The DUF2155 domain-containing protein from Rhodobacterales presents a chemically mixed site, with aromatic, aliphatic and charged side chains on its strands and both polar and hydrophobic groups in the adjoining loops. A binder must cover the nonpolar surface while compensating any polar group that it removes from water. The candidate examined here is a helical minibinder of 85 residues.

Target sequence: MIKFLSALVLTTVFALPSFAQQKASSGTGAELRVLDKVSGQSSNYDLMSGSSMQLGQLTISLRSCRFPEGAPANDAFAYIDVTETQTAQPIFGGWMIASSPALNAMEHSRYDVWVLRCKTS

Starting binder sequence: SKREEIIRDLDDLEKAFEAGVSVEEFVRLATEITDKHAAVAPGSLEPGIEAIYVLIHIYAKQPTREERRGVAKIIIQKALVVFGQ

A model of the two together, with the target as the first chain:
């Protein structure tokens, strides 16, 4: 018998990491946290997907909140748009990650805004 | 070094995006890079690695190249944070 099928055994060693096919699901909204750097106060806000809220002279809009399918407590990925309310001047636009709030953070002199979790109900 | 390797891999990924590879090809490349570095990563990095795979999935669902560019940037930044320690 030739070396048999040691190649077959090696092909079974290619077990992918458990996260290789991790999908995301959409929540109904997100819980955001805001730090007002002038007052030093932080506050939490619930925002429905597709909705907006006022934050001082800013308008904060949530497009969607995504989370690891089957594991909503593991992380949250929120697409946030922030504009200056009176001018519609864009301040920020993009995905925020709850587990890495400093990554792709909004640059603003008064407010820090980040996602805590997606809402699922 | 491991840091130099992930930096080179992520530079290649960014160049592939700028070269206009298909959505499927970007996903394949990003997944291959993540699999490679995850295979030798300590278990403490598993939450960060999960986030990278979720971001790749989000990338595949963005309807425009500009939105995909935004997600690609975040994938690269997150992978550097996770694997570049």
């Amino acid at each position: 018998m030739i070396k048999f099928l040691s190649a077959l055994v090696l092909t079974t060693v290619f077990a992918l990491p458990s996260f290789a096919q991790q999908k995301a699901s959409s929540g109904t909204g997100a819980e955001l946290r805001v730090l007002d750097k002038v007052s030093g106060q932080s506050s939490n806000y619930d925002l429905m997907s597709g909705s907006s809220m006022q934050l001082g002279q800013l308008t904060i809009s949530l497009r969607s909140c995504r989370f690891p399918e089957g594991a909503p407590a593991n992380d949250a990925f929120a697409y946030i748009d922030v504009t200056e309310t009176q001018t519609a001047q864009p301040i920020f636009g993009g995905w925020m990650i709850a587990s890495s709030p400093a990554l792709n953070a909004m640059e603003h002199s008064r407010y820090d805004v980040w996602v805590l979790r997606c809402k699922t109900s | 070094s491991k840091r130099e390797e992930i930096i080179r891999d992520l530079d290649d990924l960014e160049k592939a995006f700028e070269a206009g590879v298909s959505v499927e090809e970007f996903v394949r490349l990003a997944t291959e890079i993540t699999d490679k570095h995850a295979a030798v990563a300590p278990g403490s990095l598993e939450p960060g690695i999960e986030a990278i795979y979720v971001l790749i999935h989000i990338y595949a669902k963005q309807p425009t190249r500009e939105e995909r560019r935004g997600v690609a940037k975040i994938i690269i930044q997150k992978a550097l944070v996770v694997f570049g320690q």

All structures and binding effects are computational predictions, and none is measured experimentally. Each variant carries mutations in the binder and is compared with the reference, the best design so far, which is initially the starting sequence.

## Lys78 to Leu

Mutating Lys78 to Leu, in helix 4, is predicted to weaken binding. The lysine hydrogen-bonds to target Ser100 and lies against target Leu103. Leucine cannot form that bond, a plausible cause, although the variant has no reliably modelled pose.

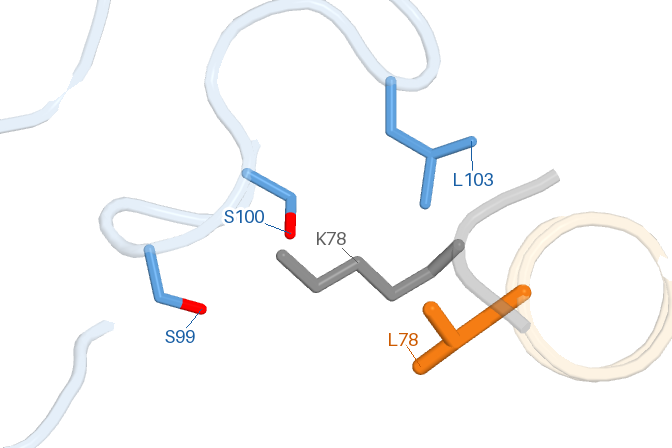
Lys78 to Leu beside target Ser99, Ser100 and Leu103, with the old side chain gray, the new one orange and target residues blue. Throughout, dashed lines are the polar contacts of just the one model drawn; the description keeps to bonds found in a majority of the models.

## Ile74 to Val

With Ile74 to Val, also in helix 4, the design underperforms in silico. Isoleucine contacts target Trp95, Ile97 and Asn104. The variant's placement is uncertain, but valine, one carbon smaller, probably fills this patch less completely.

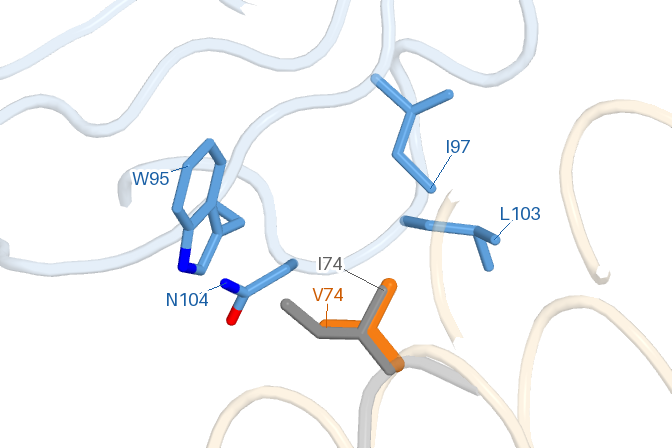
Ile74 to Val near target Trp95, Ile97, Leu103 and Asn104.

## Tyr53 to Ile and Gln62 to Leu

Combining Tyr53 to Ile with Gln62 to Leu makes binding less likely, by the model. Tyr53, in helix 3, rests on target Phe19 and Ala20, while the binder's loop residue Gln62 only grazes target Trp95. Lost aromatic packing may matter, but no dependable structure emerges and the two effects are not separated.

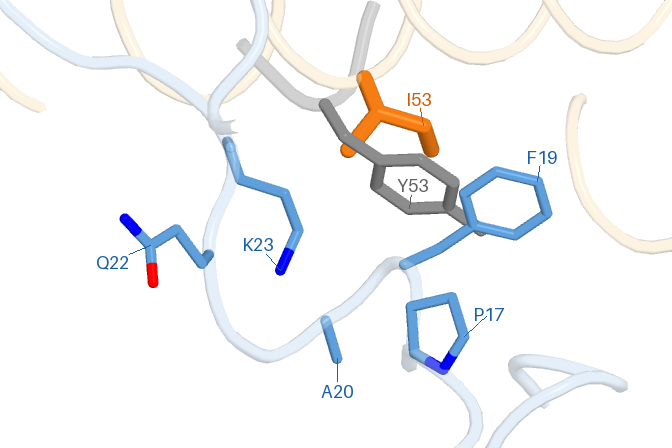
Tyr53 to Ile near target Phe19, Ala20 and Gln22.

## Ile74 to Leu

The Ile74 to Leu variant greatly outperforms the start in silico and becomes the reference. Leucine keeps target Trp95 and Asn104 as neighbours and exchanges Ile97 for Leu103, while binder Gln62 settles against Trp95. Since the two side chains are isomers, the gain presumably comes from shape, with leucine branching farther from the backbone.

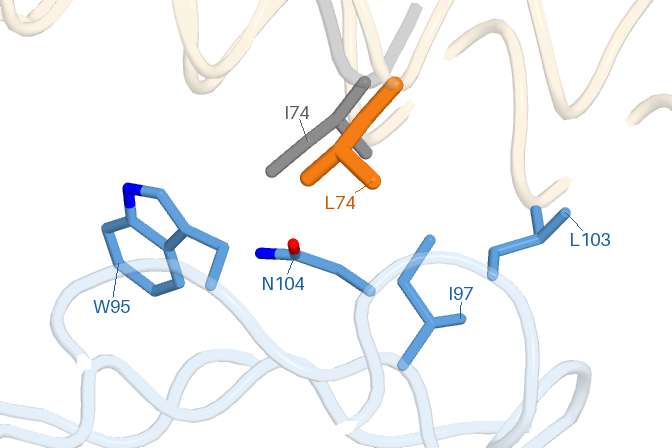
Ile74 to Leu among target Trp95, Ile97, Leu103 and Asn104.

## Asp35 to Leu and Ala51 to His

Together, Asp35 to Leu and Ala51 to His are predicted to weaken binding severely. Asp35, in helix 2, scarcely reaches target Phe19, whereas Ala51, in helix 3, sits against target Phe77. Histidine may be too bulky there, but the complex cannot be modelled confidently and either mutation could contribute.

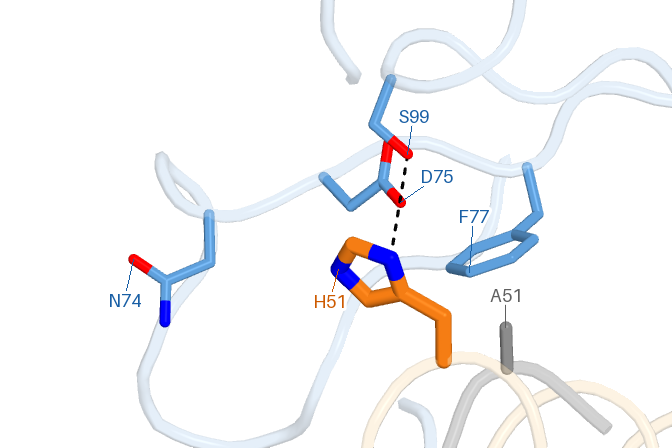
Ala51 to His near target Asn74, Asp75, Phe77 and Ser99.

## Ala51 to Gln and His57 to Gln

A variant carrying Ala51 to Gln and His57 to Gln, both in helix 3, underperforms in silico. Gln51 retains target Phe77 and adds hydrogen bonds to target Asp75 and Ser99. His57 lies on target Lys23 and Ala24, whereas Gln57 keeps Lys23 and bonds to the target backbone at Gln22 and Ala24. However, binder Glu50 loses target Pro68 and Asn74, which may outweigh the new bonds.

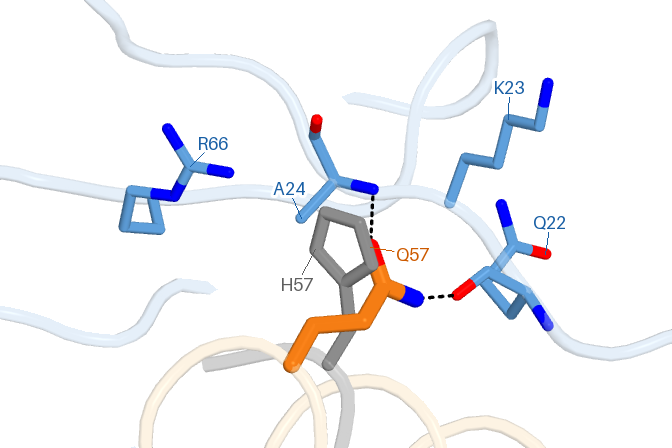
His57 to Gln beside target Gln22, Lys23 and Ala24.

## Glu50 to Leu and Leu55 to Met

By the model, Glu50 to Leu with Leu55 to Met, both in helix 3, leaves the design far less likely to bind. Glu50 contacts target Gln22 and Pro68 and hydrogen-bonds to target Asn74; Leu50 touches only target Phe19. Met55 preserves the contacts with target Phe77 and Ile97, so position 50 is the likelier cause, though it is not isolated.

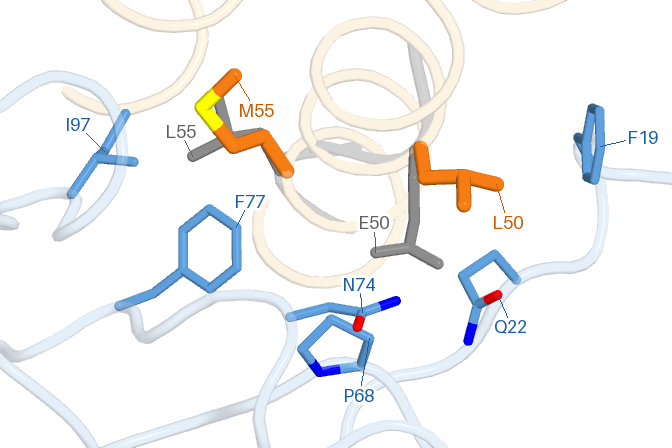
Glu50 to Leu and Leu55 to Met near target Phe19, Asn74, Phe77 and Ile97.

## Glu50 to Gln

Glu50 to Gln is predicted to strengthen binding and is carried forward. Glutamine preserves the contacts with target Gln22, Pro68 and Asn74, and now hydrogen-bonds to Gln22 as well as Asn74. An amide both donates and accepts hydrogen bonds, which probably suits these neutral partners better than a carboxylate does.

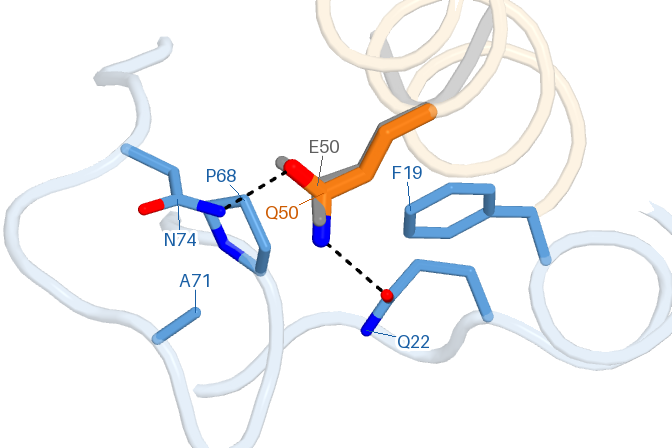
Glu50 to Gln beside target Gln22, Pro68 and Asn74.

## Leu55 to Tyr and Gln77 to Ile

The pairing of Leu55 to Tyr with Gln77 to Ile underperforms heavily in silico. In the reference, Leu55 meets target Phe77 and Ile97, and Gln77, in helix 4, meets target Leu103. Tyrosine might crowd its neighbours, but without a trustworthy pose or single mutations the cause remains open.

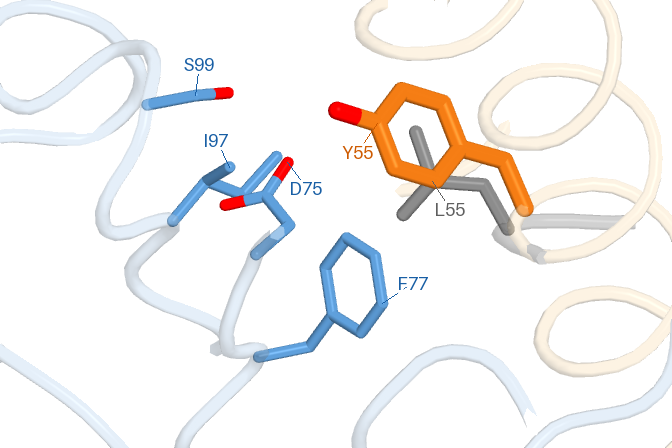
Leu55 to Tyr near target Phe77 and Ile97.

## Lys78 to Thr

Changing Lys78 to Thr is predicted to weaken binding sharply. In the current reference, lysine hydrogen-bonds to both Ser99 and Ser100 of the target. Threonine, apparently too short, makes neither bond and only brushes target Ile97 and Leu103. Binder Leu74 and Gln77 also lose contact with Leu103.

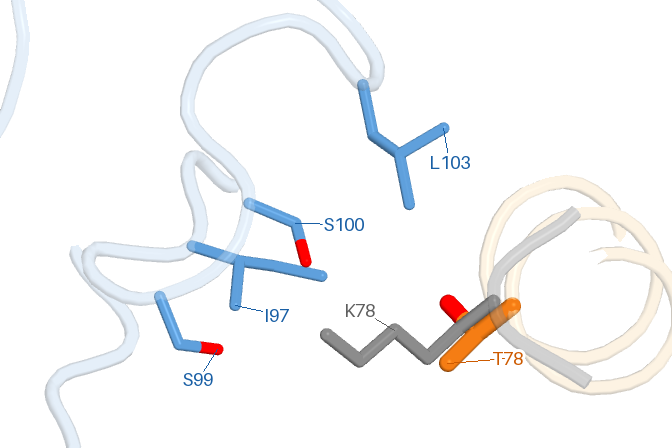
Lys78 to Thr near target Ile97, Ser99, Ser100 and Leu103.

## Ala41 to Leu and Glu67 to Asp

With Ala41 to Leu and Glu67 to Asp, the design is less likely to bind, by the model. Loop position 41 has no stable target contact before or after, and Asp67, in helix 4, maintains the salt bridge to target Arg63. Binder Gln62 loses its hydrogen bond to target Trp95, but contacts at the mutated sites do not explain the result.

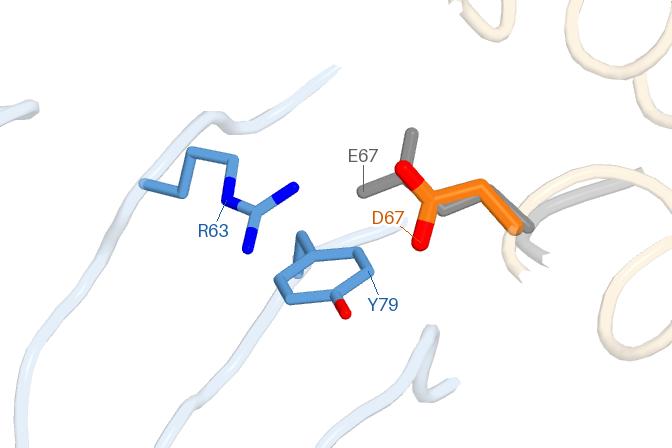
Glu67 to Asp beside target Arg63 and Tyr79.

## Leu55 to Arg and Gln77 to Phe

Leu55 to Arg, combined with Gln77 to Phe, is predicted to weaken binding greatly. No reliable complex is obtained. Arginine would bring a charge to where leucine meets target Phe77 and Ile97, which is probably costly, although a phenyl ring beside target Leu103 could also contribute.

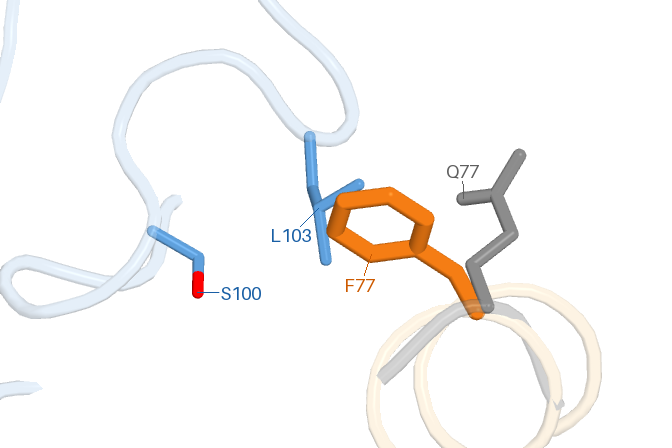
Gln77 to Phe near target Ser100 and Leu103, with the variant superimposed on the reference pose.

## Lys78 to His

The Lys78 to His variant is much less likely to bind, by the model. Histidine retains the target's Ser100 hydrogen bond and Leu103 contact but loses the bond to Ser99, and binder Gln62 parts from target Trp95. Taken with the leucine and threonine variants, this suggests that both lysine's reach and its terminal amine matter.

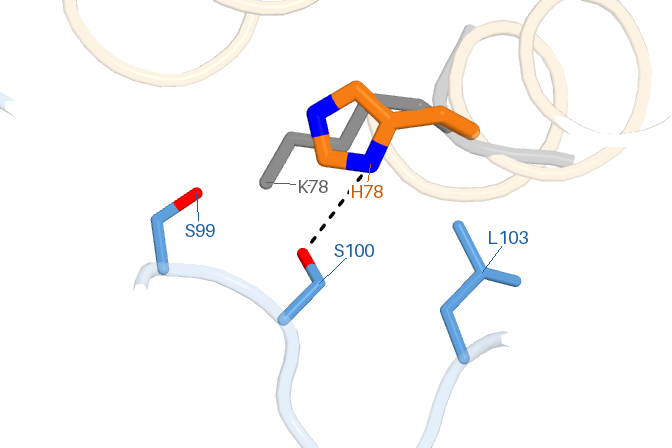
Lys78 to His beside target Ser99, Ser100 and Leu103.

## Glu46 to Ala and Pro47 to Leu

A design with Glu46 to Ala and Pro47 to Leu, early in helix 3, outperforms the reference in silico and replaces it. Ala46 touches target Phe19 as glutamate does, while Leu47 reaches target Asn74 from a position where proline has no steady contact. Added packing or a more regular helix could be responsible, and neither mutation can be credited alone.

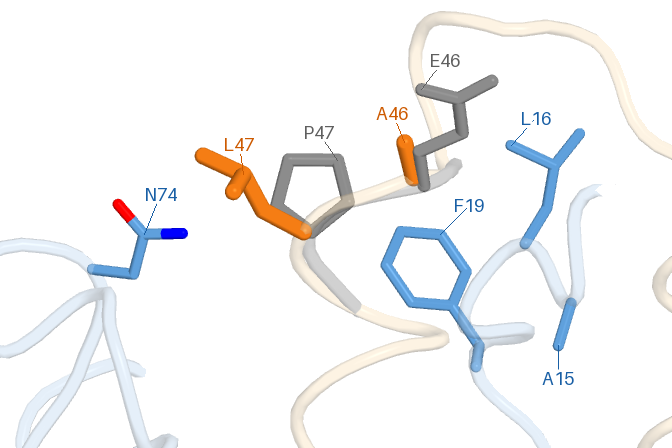
Glu46 to Ala and Pro47 to Leu near target Phe19 and Asn74.

## Gln50 to Lys

Gln50 to Lys underperforms by a wide margin in silico. Lysine stays against target Gln22 and Pro68 but gives up target Phe19 and the hydrogen bonds to Gln22 and Asn74. The Asn74 bond, present with glutamate and glutamine but absent with leucine and lysine, therefore appears important.

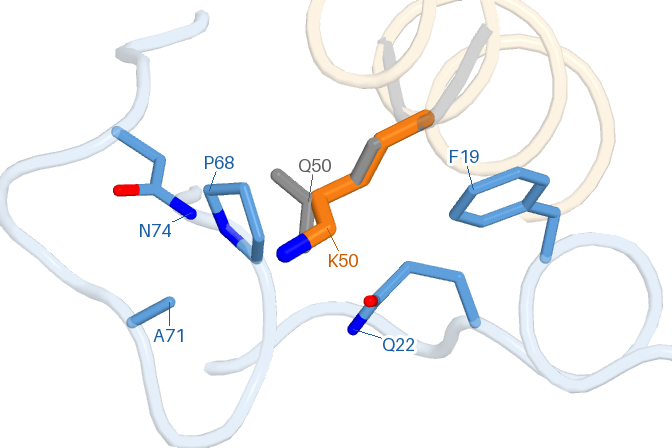
Gln50 to Lys near target Phe19, Gln22, Pro68 and Asn74.

## Ala51 to Tyr

Mutating Ala51 to Tyr makes binding far less likely, by the model. Alanine fits against target Phe77, whereas the variant cannot be placed with confidence. Limited space is a reasonable inference, consistent with the paired variants containing histidine or glutamine here.

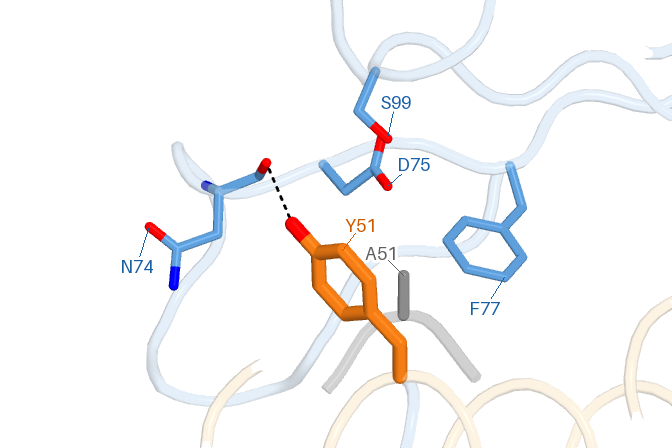
Ala51 to Tyr near target Asp75, Phe77 and Ser99.

## Val71 to Ser

Val71 to Ser, in helix 4, is predicted to weaken binding. Both residues only skim target Trp95, yet binder Gln62 loses its packing and hydrogen bond there, even as binder Val81 gains contact with target Leu103. Valine may support the interface indirectly.

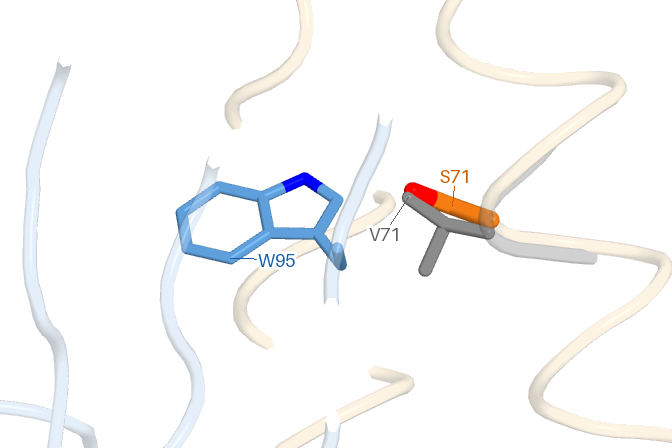
Val71 to Ser near target Trp95.

## Gln62 to Val

The Gln62 to Val variant underperforms in silico. Glutamine lies against target Trp95 and hydrogen-bonds to it, while the shorter, nonpolar valine hardly reaches it. This supports a contribution from an interaction that several other variants lose indirectly.

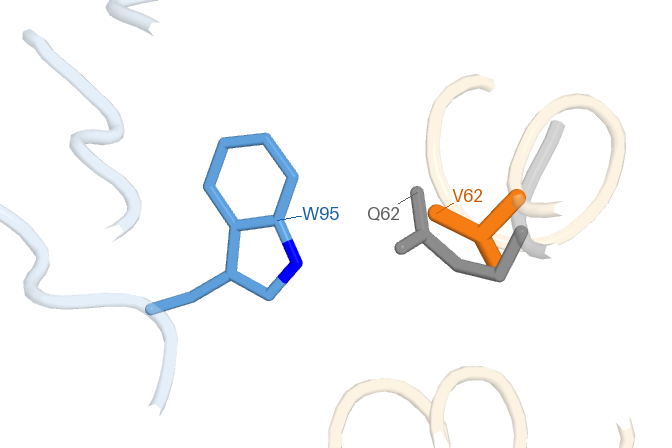
Gln62 to Val beside target Trp95.

## What the predictions favor

The best design of the series carries Glu46 to Ala, Pro47 to Leu, Glu50 to Gln and Ile74 to Leu. It far outperforms the start in silico, and its interface is modelled with confidence.

Final binder sequence: SKREEIIRDLDDLEKAFEAGVSVEEFVRLATEITDKHAAVAPGSLALGIQAIYVLIHIYAKQPTREERRGVAKLIIQKALVVFGQ

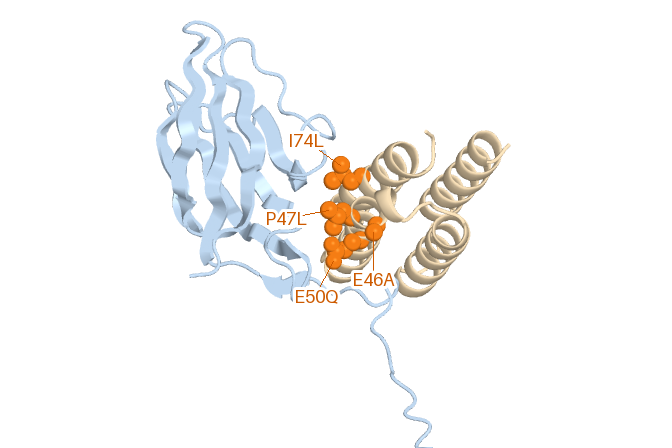
The final complex, with the target pale blue, the binder pale orange and side chains that differ from the start as orange spheres.

The predictions favor closely fitted nonpolar side chains on binder helices 3 and 4. Ala51, Val54, Leu55 and Ile58 cover target Phe77, and binder Leu74, preferred to isoleucine or valine, meets target Trp95, Ile97 and Leu103. Binder Tyr53 and His57 lie along the target segment from Phe19 to Ala24, and binder Ala46 and Leu47 are favored as a pair.

Around this core, the model prefers polar groups of suitable reach: Gln50 for target Gln22 and Asn74, Gln62 for target Trp95, and Lys78 for target Ser99 and Ser100, with Glu67 supplying a salt bridge to target Arg63. It disfavors bulk at binder position 51, lysine at 50, valine at 62, serine at 71 and every tested replacement of Lys78. Tyrosine or arginine at 55 also looks unfavorable, though that evidence comes only from paired mutations.